# Nanobody design against a DUF6455 family protein

This site on a DUF6455 family protein from Phyllobacteriaceae offers a binder few large hydrophobic side chains to grip. Its helices present acidic and polar groups, which are costly to strip of water, and its loops are rich in glycine and other small residues, so much of the available surface is backbone.

Target sequence: MGNLADRIGAKARNMSEMFEQCGVAPTALAMDRLGFTLAAAARSCMLCPAEKECRLWLDLQGSAGRADPPSFCPNAGRIHRARELAL

Starting nanobody (VHH): QVQLVESGGGLVQAGDSLRLSCAASGRDFSFAVTAWFRQAPGKEREFVAAIKGLSDKTYYADSVRGRFTISKDNAKNTVNLRMNSLKSEDTAIYYCAAVRRGQYYDAEDPNSLSYWGQGTQVTVSS

Folding the sequences together gives this model.
């Protein structure tokens, strides 16, 4: 469970769940700016020190969607931009 | 343009199982959530189960927890509700509902969901 591939996979899943919970499709980000937006979002999650807070926040979310991103999330700005652009 | 069509309803005896399916017509597969509701005669529609479109997280009403299972079949582009250990109290019209990605929703609130099927009757005799 501690190898690099497993940690990258866990962070990628957390990122995808965060965008979904906040109403943004990760596939829309993949088309934005030739995929640079998605790549930047992934890098931010890889470097994010708040993985435990992220996982806890995600696990506590109920059946509602389009939440505002939590303050610790490094992708909050990208989420807000995507929602403004109707991505 | 999206239409939802339910199938799999019928008349069964208490203790039996049924499997309902919800199919989306058209090419838009970007639902944020798909949910099942039911409405018994003389009652308001009530939430049964929901599944989120990307994470596959599932949610169940207390009355069906442990007996019903919601799942996606990506090959068929359907959302299914397997109903085990059916009781007479489960008799209702079952509706499939959904909302597009990017929209606010509460899967347990029928007023927050944009697309609805016509419903399929499930009748459980004792």
């Amino acid at each position: 469970m501690g190898n690099l591939a497993d940690r990258i996979g866990a962070k990628a899943r957390n990122m995808s769940e965060m965008f979904e919970q906040c109403g943004v499709a990760p596939t829309a980000l993949a088309m934005d700016r030739l995929g640079f937006t998605l790549a930047a979002a992934a890098r931010s999650c890889m470097l994010c020190p708040a993985e435990k807070e992220c996982r806890l926040w995600l696990d506590l979310q109920g059946s509602a969607g389009r939440a505002d991103p939590p303050s610790f999330c490094p992708n909050a700005g990208r989420i807000h931009r995507a929602r403004e652009l109707a991505l | 343009q999206v239409q939802l069509v339910e199938s799999g309803g019928g008349l069964v005896q208490a203790g039996d199982s049924l499997r309902l399916s919800c199919a989306a017509s058209g090419r838009d597969f970007s639902f944020a959530v798909t949910a099942w509701f039911r409405q018994a005669p003389g009652k308001e529609r009530e939430f049964v189960a929901a599944i989120k479109g990307l994470s596959d997280k599932t949610y169940y009403a207390d009355s069906v927890r442990g007996r019903f299972t919601i799942s996606k079949d990506n090959a068929k582009n359907t959302v299914n509700l397997r109903m085990n250990s059916l009781k007479s109290e489960d008799t209702a019209i079952y509706y499939c509902a959904a909302v597009r990605r990017g929209q606010y929703y509460d899967a347990e609130d029928p007023n927050s969901l944009s697309y609805w099927g016509q419903g399929t009757q499930v009748t459980v005799s004792s």

All structures and binding outcomes here are computed, and none has been measured. Numbering is sequential along each chain and follows no antibody scheme.

The starting design is the first running best. Its CDR2 meets target Ser16, Glu17, Glu20 and Gln21 and reaches the backbone of target Leu58 and Gly62, while its CDR3 follows the target loop from Ser63 to Arg66. Each candidate makes its substitutions in the running best binder.

1. With Ser55 to His and Ala107 to Arg, predicted affinity falls sharply. Ser55 hydrogen-bonds to target Glu20, and Ala107 pairs backbone to backbone with target Ser63. Larger side chains may crowd these close approaches, but the candidate has no reliable pose to show it. The starting design stays.

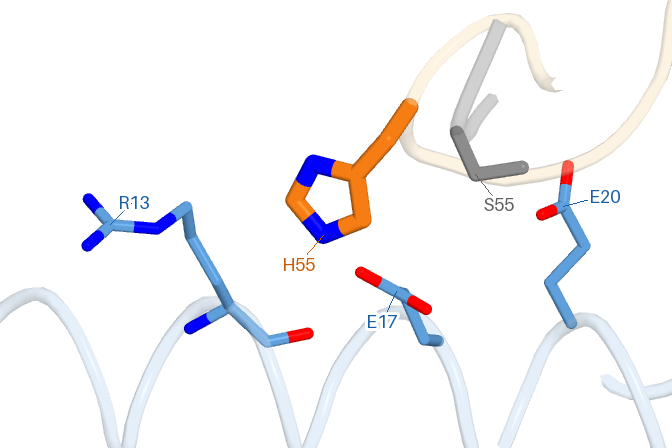
Ser55 to His, overlaid on the earlier pose near target Arg13, Glu17 and Glu20, with the old side chain gray, the new one orange and target residues blue. Dashes in these pictures mark polar contacts in a single prediction; the text follows the consensus of the predictions, so the two can differ.

2. The candidate with Leu54 to Gln and Ser55 to Phe is predicted to outperform the running best. Gln54 keeps the backbone hydrogen bond to target Glu20. Phe55 gives up serine's bonds to that glutamate and lies against target Arg13, Ser16 and Glu17, so broader packing may repay the loss. Binder Lys57 also gains a salt bridge to target Glu17, though it nears the like charge of target Arg55. Both substitutions carry forward.

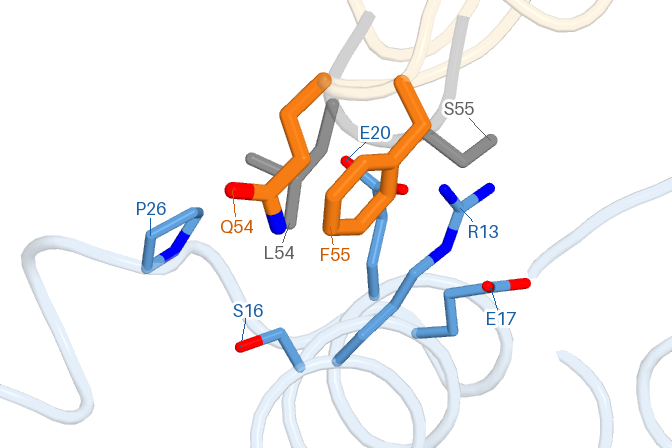
Leu54 to Gln and Ser55 to Phe beside target Arg13, Ser16, Glu17 and Glu20.

3. Gly53 to Ala, Gln54 to Phe and Phe55 to Ser give a candidate expected to associate about as readily as the running best. Ala53 and Ser55 hydrogen-bond to target Glu20, and Phe54 reaches target Ala25 and Pro26. However, the ring at binder position 55 is gone, as is the salt bridge from binder Arg101 to target Glu20. Gains and losses appear to cancel, and nothing is kept.

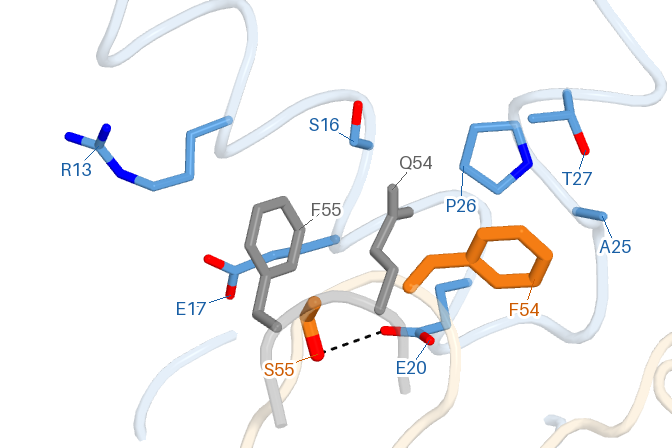
Gln54 to Phe and Phe55 to Ser beside target Glu17, Glu20, Ala25 and Pro26.

4. With Gln54 to Phe, Lys57 to Arg and Arg101 to Tyr, predicted affinity rises. In CDR3, Tyr101 trades a salt bridge for a hydrogen bond to target Glu20 and spreads across target Gly23 to Pro26, while binder Gly102 pairs with the backbone of target Gly23. A flat ring plausibly suits this stretch of small, mostly nonpolar residues. Arg57 bridges to target Asp59 as well as Glu17, and Phe54 retains its backbone bond. All three carry forward and share the credit.

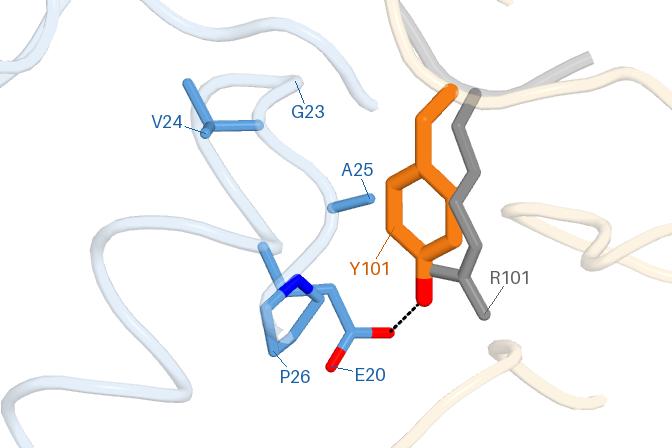
Arg101 to Tyr beside target Glu20 and Gly23 to Pro26.

5. The candidate with Phe54 to Leu, Phe55 to Ser and Gln103 to Gly underperforms the running best in modelled binding. Leu54 and Ser55 both bond to target Glu20, and binder position 103 only grazes target Arg66 either way. The cost may be indirect: binder Lys52 loses its bond to target Gly62, and binder Tyr104 shifts from target Arg66 to Ala64. The running best stands.

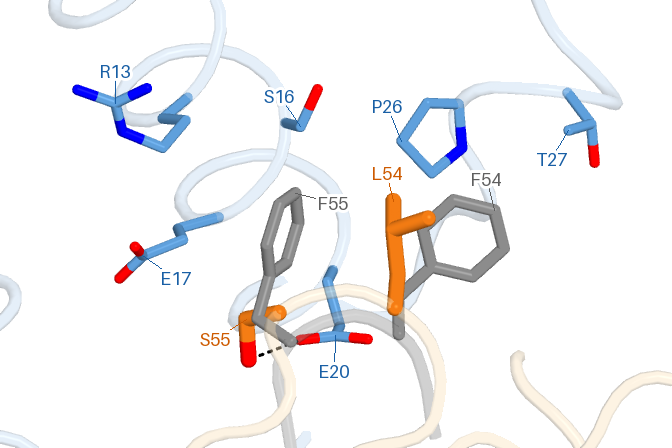
Phe54 to Leu and Phe55 to Ser beside target Ser16, Glu17, Glu20 and Pro26.

6. Lys52 to Val and Phe55 to Asn give a candidate predicted to associate far less readily, and it is dropped. Lys52 hydrogen-bonds to target Gln21 and the backbone of target Gly62 and Ala64, which valine's side chain cannot do. Asparagine lacks the broad face that Phe55 lays on the helix. Either loss could matter, and no dependable pose emerges.

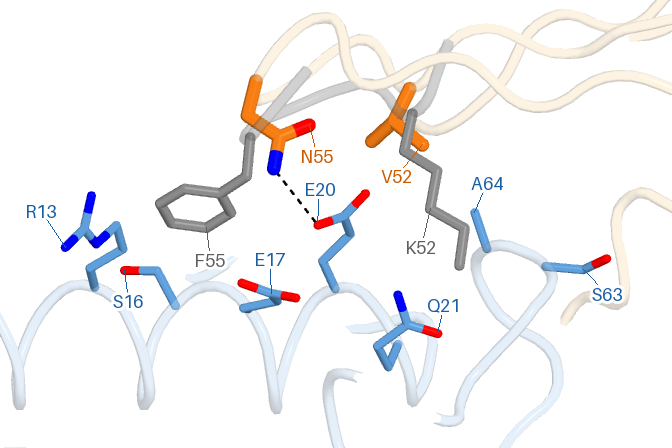
Lys52 to Val and Phe55 to Asn with target Glu17, Glu20, Gln21 and Ala64.

7. With Phe55 to Thr, Gly102 to Leu and Tyr105 to Ile, computed affinity falls steeply. The candidate removes rings from the target helix and from target Ala64 and Gly65, and adds bulk where Gly102 meets target Gly23. It cannot be placed with confidence, so the cause remains open. None of these carries forward.

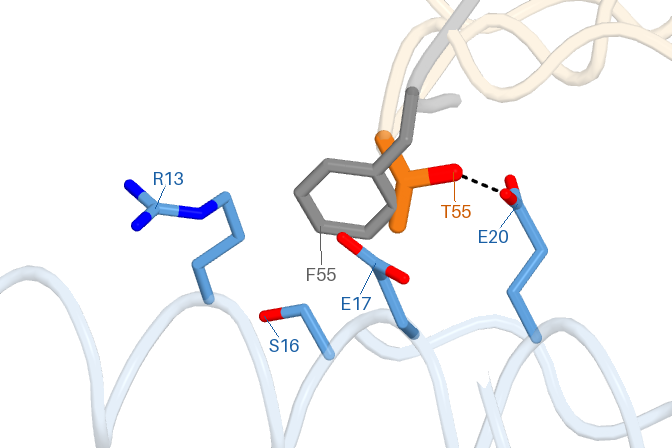
Phe55 to Thr with target Arg13, Ser16, Glu17 and Glu20.

8. For Lys52 to Arg, Phe55 to Ser and Arg57 to Lys, predicted binding roughly parallels the running best. Arg52 reproduces lysine's hydrogen bonds, suggesting that either long, positive donor fits. Lys57 loses the salt bridges to target Glu17 and Asp59 but bonds to the backbone of target Leu58, and Ser55 recovers its bonds to target Glu20. The running best is unchanged.

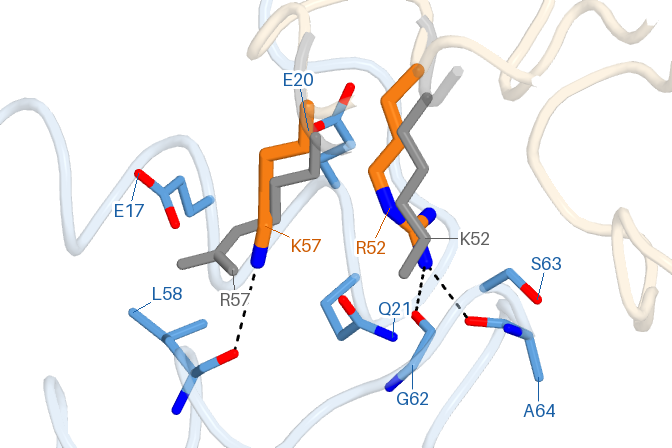
Lys52 to Arg and Arg57 to Lys among target Glu17, Gln21, Leu58 and Gly62.

9. Tyr59 to Gln, Gly102 to Asp and Asp106 to Pro yield a candidate expected to associate much less readily. Tyr59 and Asp106 hold the target loop through hydrogen bonds to Gly62 and Ser63 respectively. Losing the ring, constraining CDR3 with proline or placing charge near target Gly23 could each disturb the fit. No trustworthy pose distinguishes them, and the candidate is set aside.

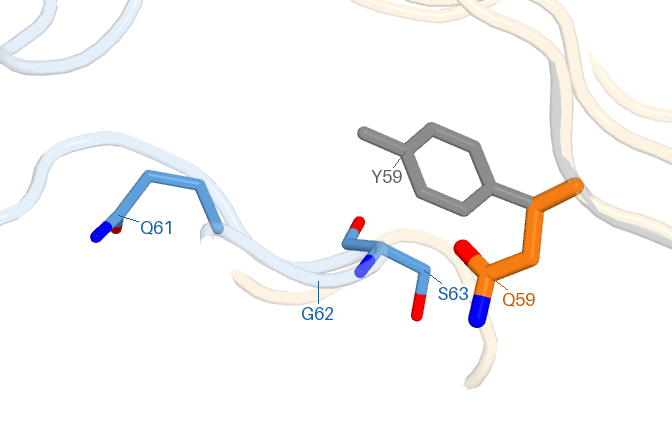
Tyr59 to Gln, overlaid on the earlier pose near target Gln61, Gly62 and Ser63.

10. With Phe54 to Leu, Gln103 to His and Glu108 to Asp, predicted affinity drops a long way. Leu54 keeps the backbone bond to target Glu20 and His103 gains one to target Arg66, but the shorter Asp108 leaves target Ser63. Binder Lys52 changes backbone partners, and binder Arg57 loses its bridge to target Glu17. These shifts do not clearly explain so large a fall. Nothing is retained.

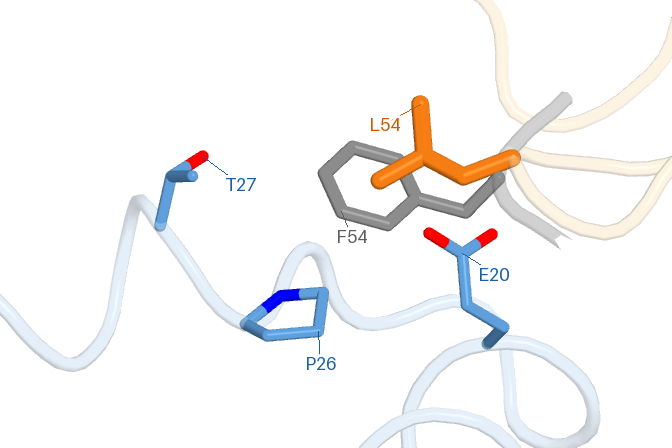
Phe54 to Leu beside target Glu20, Pro26 and Thr27.

11. The candidate with Gly53 to Asp and Gly102 to Glu is predicted to underperform the running best. Asp53 gains a backbone bond to target Glu20 but brings its own negative charge close, which probably repels. Glu102 bonds to target Arg66 in place of Gly23, and neighbouring binder Tyr101 slips off target Pro26. Both glycines stay.

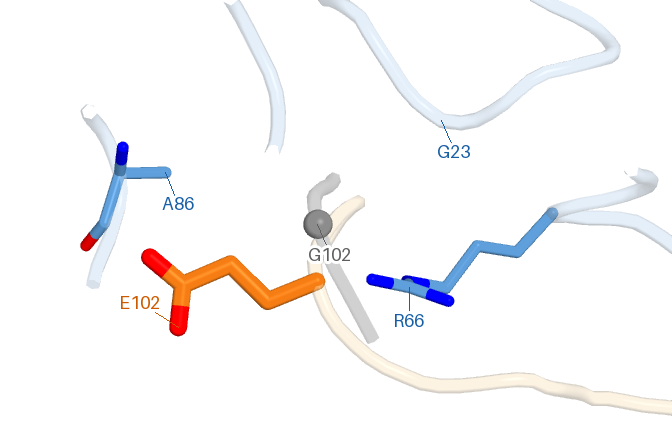
Gly102 to Glu with target Gly23, Arg66 and Ala86.

12. Val33 to Leu, Phe55 to Ser and Asp56 to Gly give a candidate modelled to associate more readily. Leu33 in CDR1 only brushes target Ser63, and binder position 56 makes no steady contact before or after. Ser55 again bonds to target Glu20. Binder Arg57 gives up target Glu17, moves clear of target Arg55 and bonds to the backbone of target Leu58. Removing an acid near an acidic surface, or letting CDR2 resettle, may help; serine's mixed history argues against crediting it alone. All three carry forward.

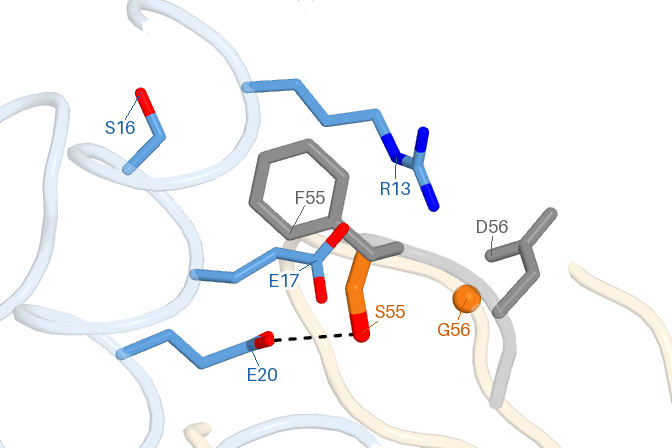
Phe55 to Ser and Asp56 to Gly near target Ser16, Glu17 and Glu20.

13. With Ser55 to Lys, Tyr101 to Leu and Gln103 to Glu, expected affinity falls sharply, and no credible pose is found. Gln103 has little contact to lose. Likelier causes are the missing serine hydroxyl at target Glu20 and the missing ring over target Gly23 to Pro26. The running best holds.

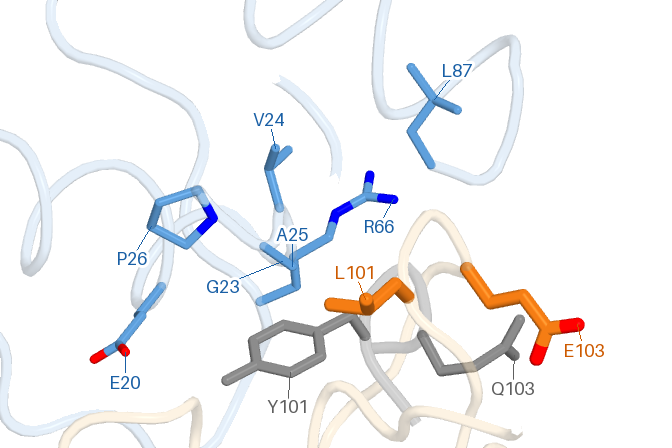
Tyr101 to Leu and Gln103 to Glu with target Glu20, Gly23 to Pro26 and Arg66.

14. The candidate with Gln103 to Asp, Tyr105 to Leu and Asp106 to Arg trails the running best in predicted binding. Asp103 makes no lasting contact. Leu105 keeps the backbone bond to target Gly65 but loses the ring's packing, and Arg106 no longer hydrogen-bonds to target Ser63. Binder Ala107 also loses its bond to that serine, suggesting that this stretch of CDR3 loosens. The candidate is dropped.

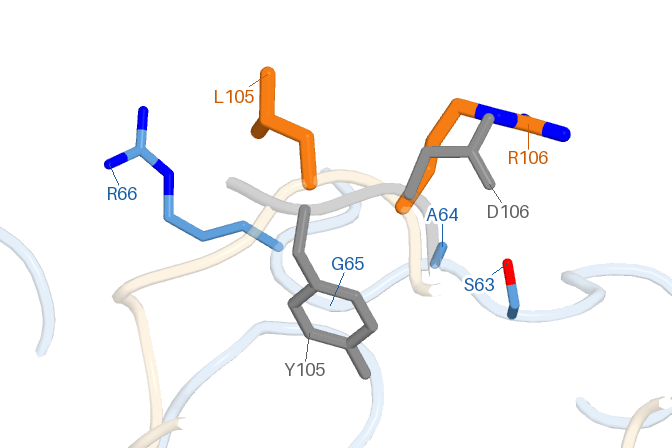
Tyr105 to Leu and Asp106 to Arg along target Ser63 to Arg66.

15. Tyr101 to His, Gly102 to Asp and Tyr104 to Trp produce a candidate predicted to associate less readily. Of tyrosine's broad footprint, His101 keeps only target Ala25, and Asp102 bonds to target Arg66 instead of Gly23. Binder position 104 stays peripheral with either ring, so the reduced hold around target Gly23 is the likelier cost. None is kept.

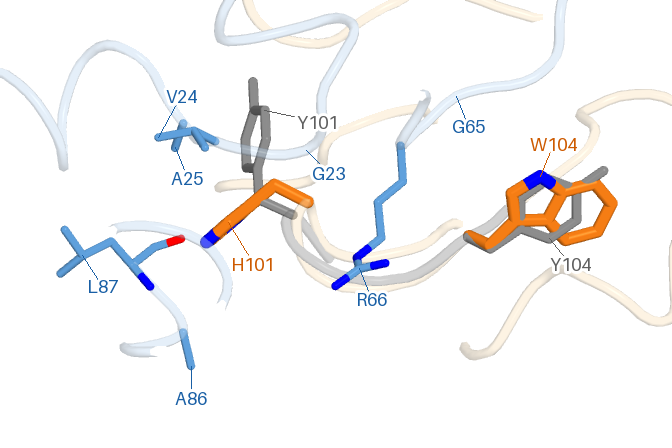
Tyr101 to His and Tyr104 to Trp near target Gly23, Ala25, Gly65 and Arg66.

16. With Gly53 to Thr, Ser55 to Asn and Tyr105 to Met, computed affinity falls heavily. Thr53 and Asn55 make backbone bonds to target Glu20, but serine's side-chain bond disappears. Met105 leaves target Ala64 and Gly65 to pair with target Arg66, and binder Tyr59 loses its bond to target Gly62. The altered pairing may unsettle the loop interface. The running best remains.

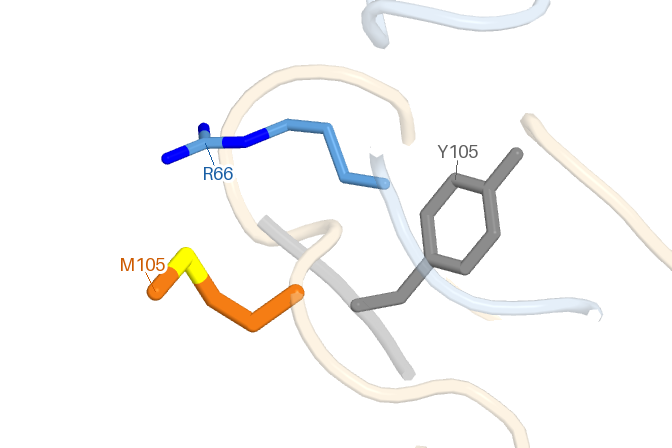
Tyr105 to Met near target Arg66, with the old binder overlaid on the new pose.

17. The candidate with Lys52 to His, Ser55 to His and Tyr105 to Phe is predicted to underperform by a wide margin. Phe105 preserves tyrosine's contacts, which points toward the histidines. His52 loses the hydrogen bond to target Gln21, probably for lack of reach, and His55 lacks serine's side-chain bond to target Glu20. The candidate is set aside.

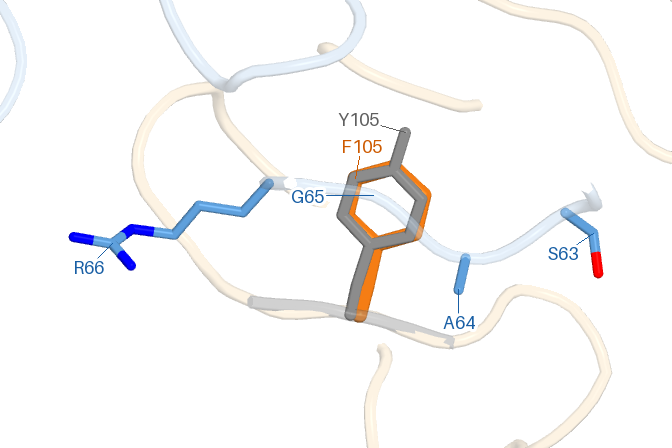
Tyr105 to Phe along target Ser63 to Arg66.

18. Phe54 to Leu and Tyr101 to Arg restore two starting residues, and the candidate is expected to associate far less readily. Leu54 loses target Pro26, while Arg101 rests only on target Ala25 and forms no salt bridge to target Glu20. Binder Arg57 also loses bonds to the target backbone. The two rings appear valuable, though their separate shares are unknown, and both stay.

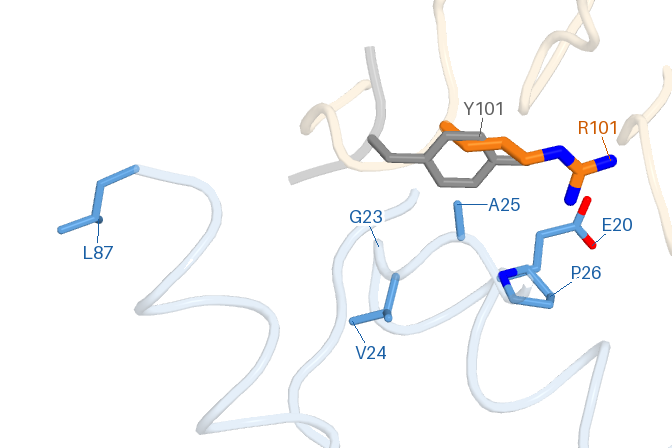
Tyr101 to Arg beside target Glu20 and Gly23 to Pro26.

The overall best is candidate 12, which has a confidently modelled interface and is predicted to bind far better than the start. Its net substitutions are Val33 to Leu, Leu54 to Phe, Asp56 to Gly, Lys57 to Arg and Arg101 to Tyr.

Final sequence: QVQLVESGGGLVQAGDSLRLSCAASGRDFSFALTAWFRQAPGKEREFVAAIKGFSGRTYYADSVRGRFTISKDNAKNTVNLRMNSLKSEDTAIYYCAAVRYGQYYDAEDPNSLSYWGQGTQVTVSS

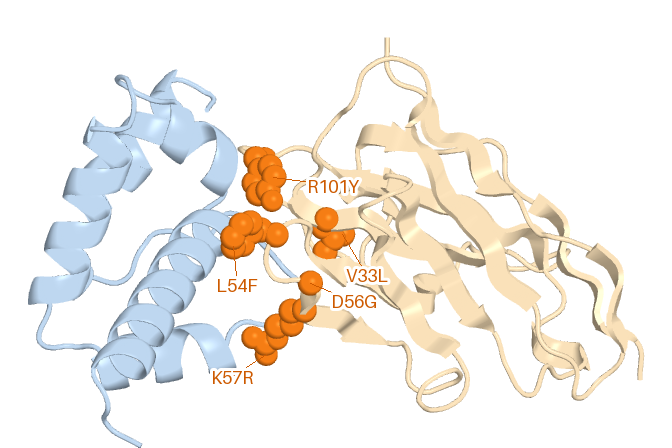
The final complex, with the target pale blue, the binder pale orange and side chains that differ from the start as orange spheres.

Because every candidate combines substitutions, preferences at single positions are inferences. In the binder's CDR2, the predictions favor a long, positive donor at 52, Lys or Arg, to reach target Gln21, and Phe at 54 against target Ser16, Glu20 and Pro26. Binder position 55 accepts either Ser, which bonds to target Glu20, or Phe, which covers the helix. Binder Arg57 and Tyr59 supply hydrogen bonds to exposed backbone between target Leu58 and Gly62.

In CDR3, the predictions favor Tyr101 lying across target Gly23 to Pro26, with Gly102 beside it for backbone pairing. They also favor an aromatic ring at binder position 105, followed by Asp106 and a small Ala107, to hold target Ser63 to Gly65. They disfavor designs with acids at binder positions 53 or 102, shorter side chains at 52, or nonaromatic replacements for the rings at 54, 101 and 105. Although the site is acidic, added positive charge is no dependable gain: the favored design relies on rings laid over small residues and on hydrogen bonds, many of them to the target's backbone.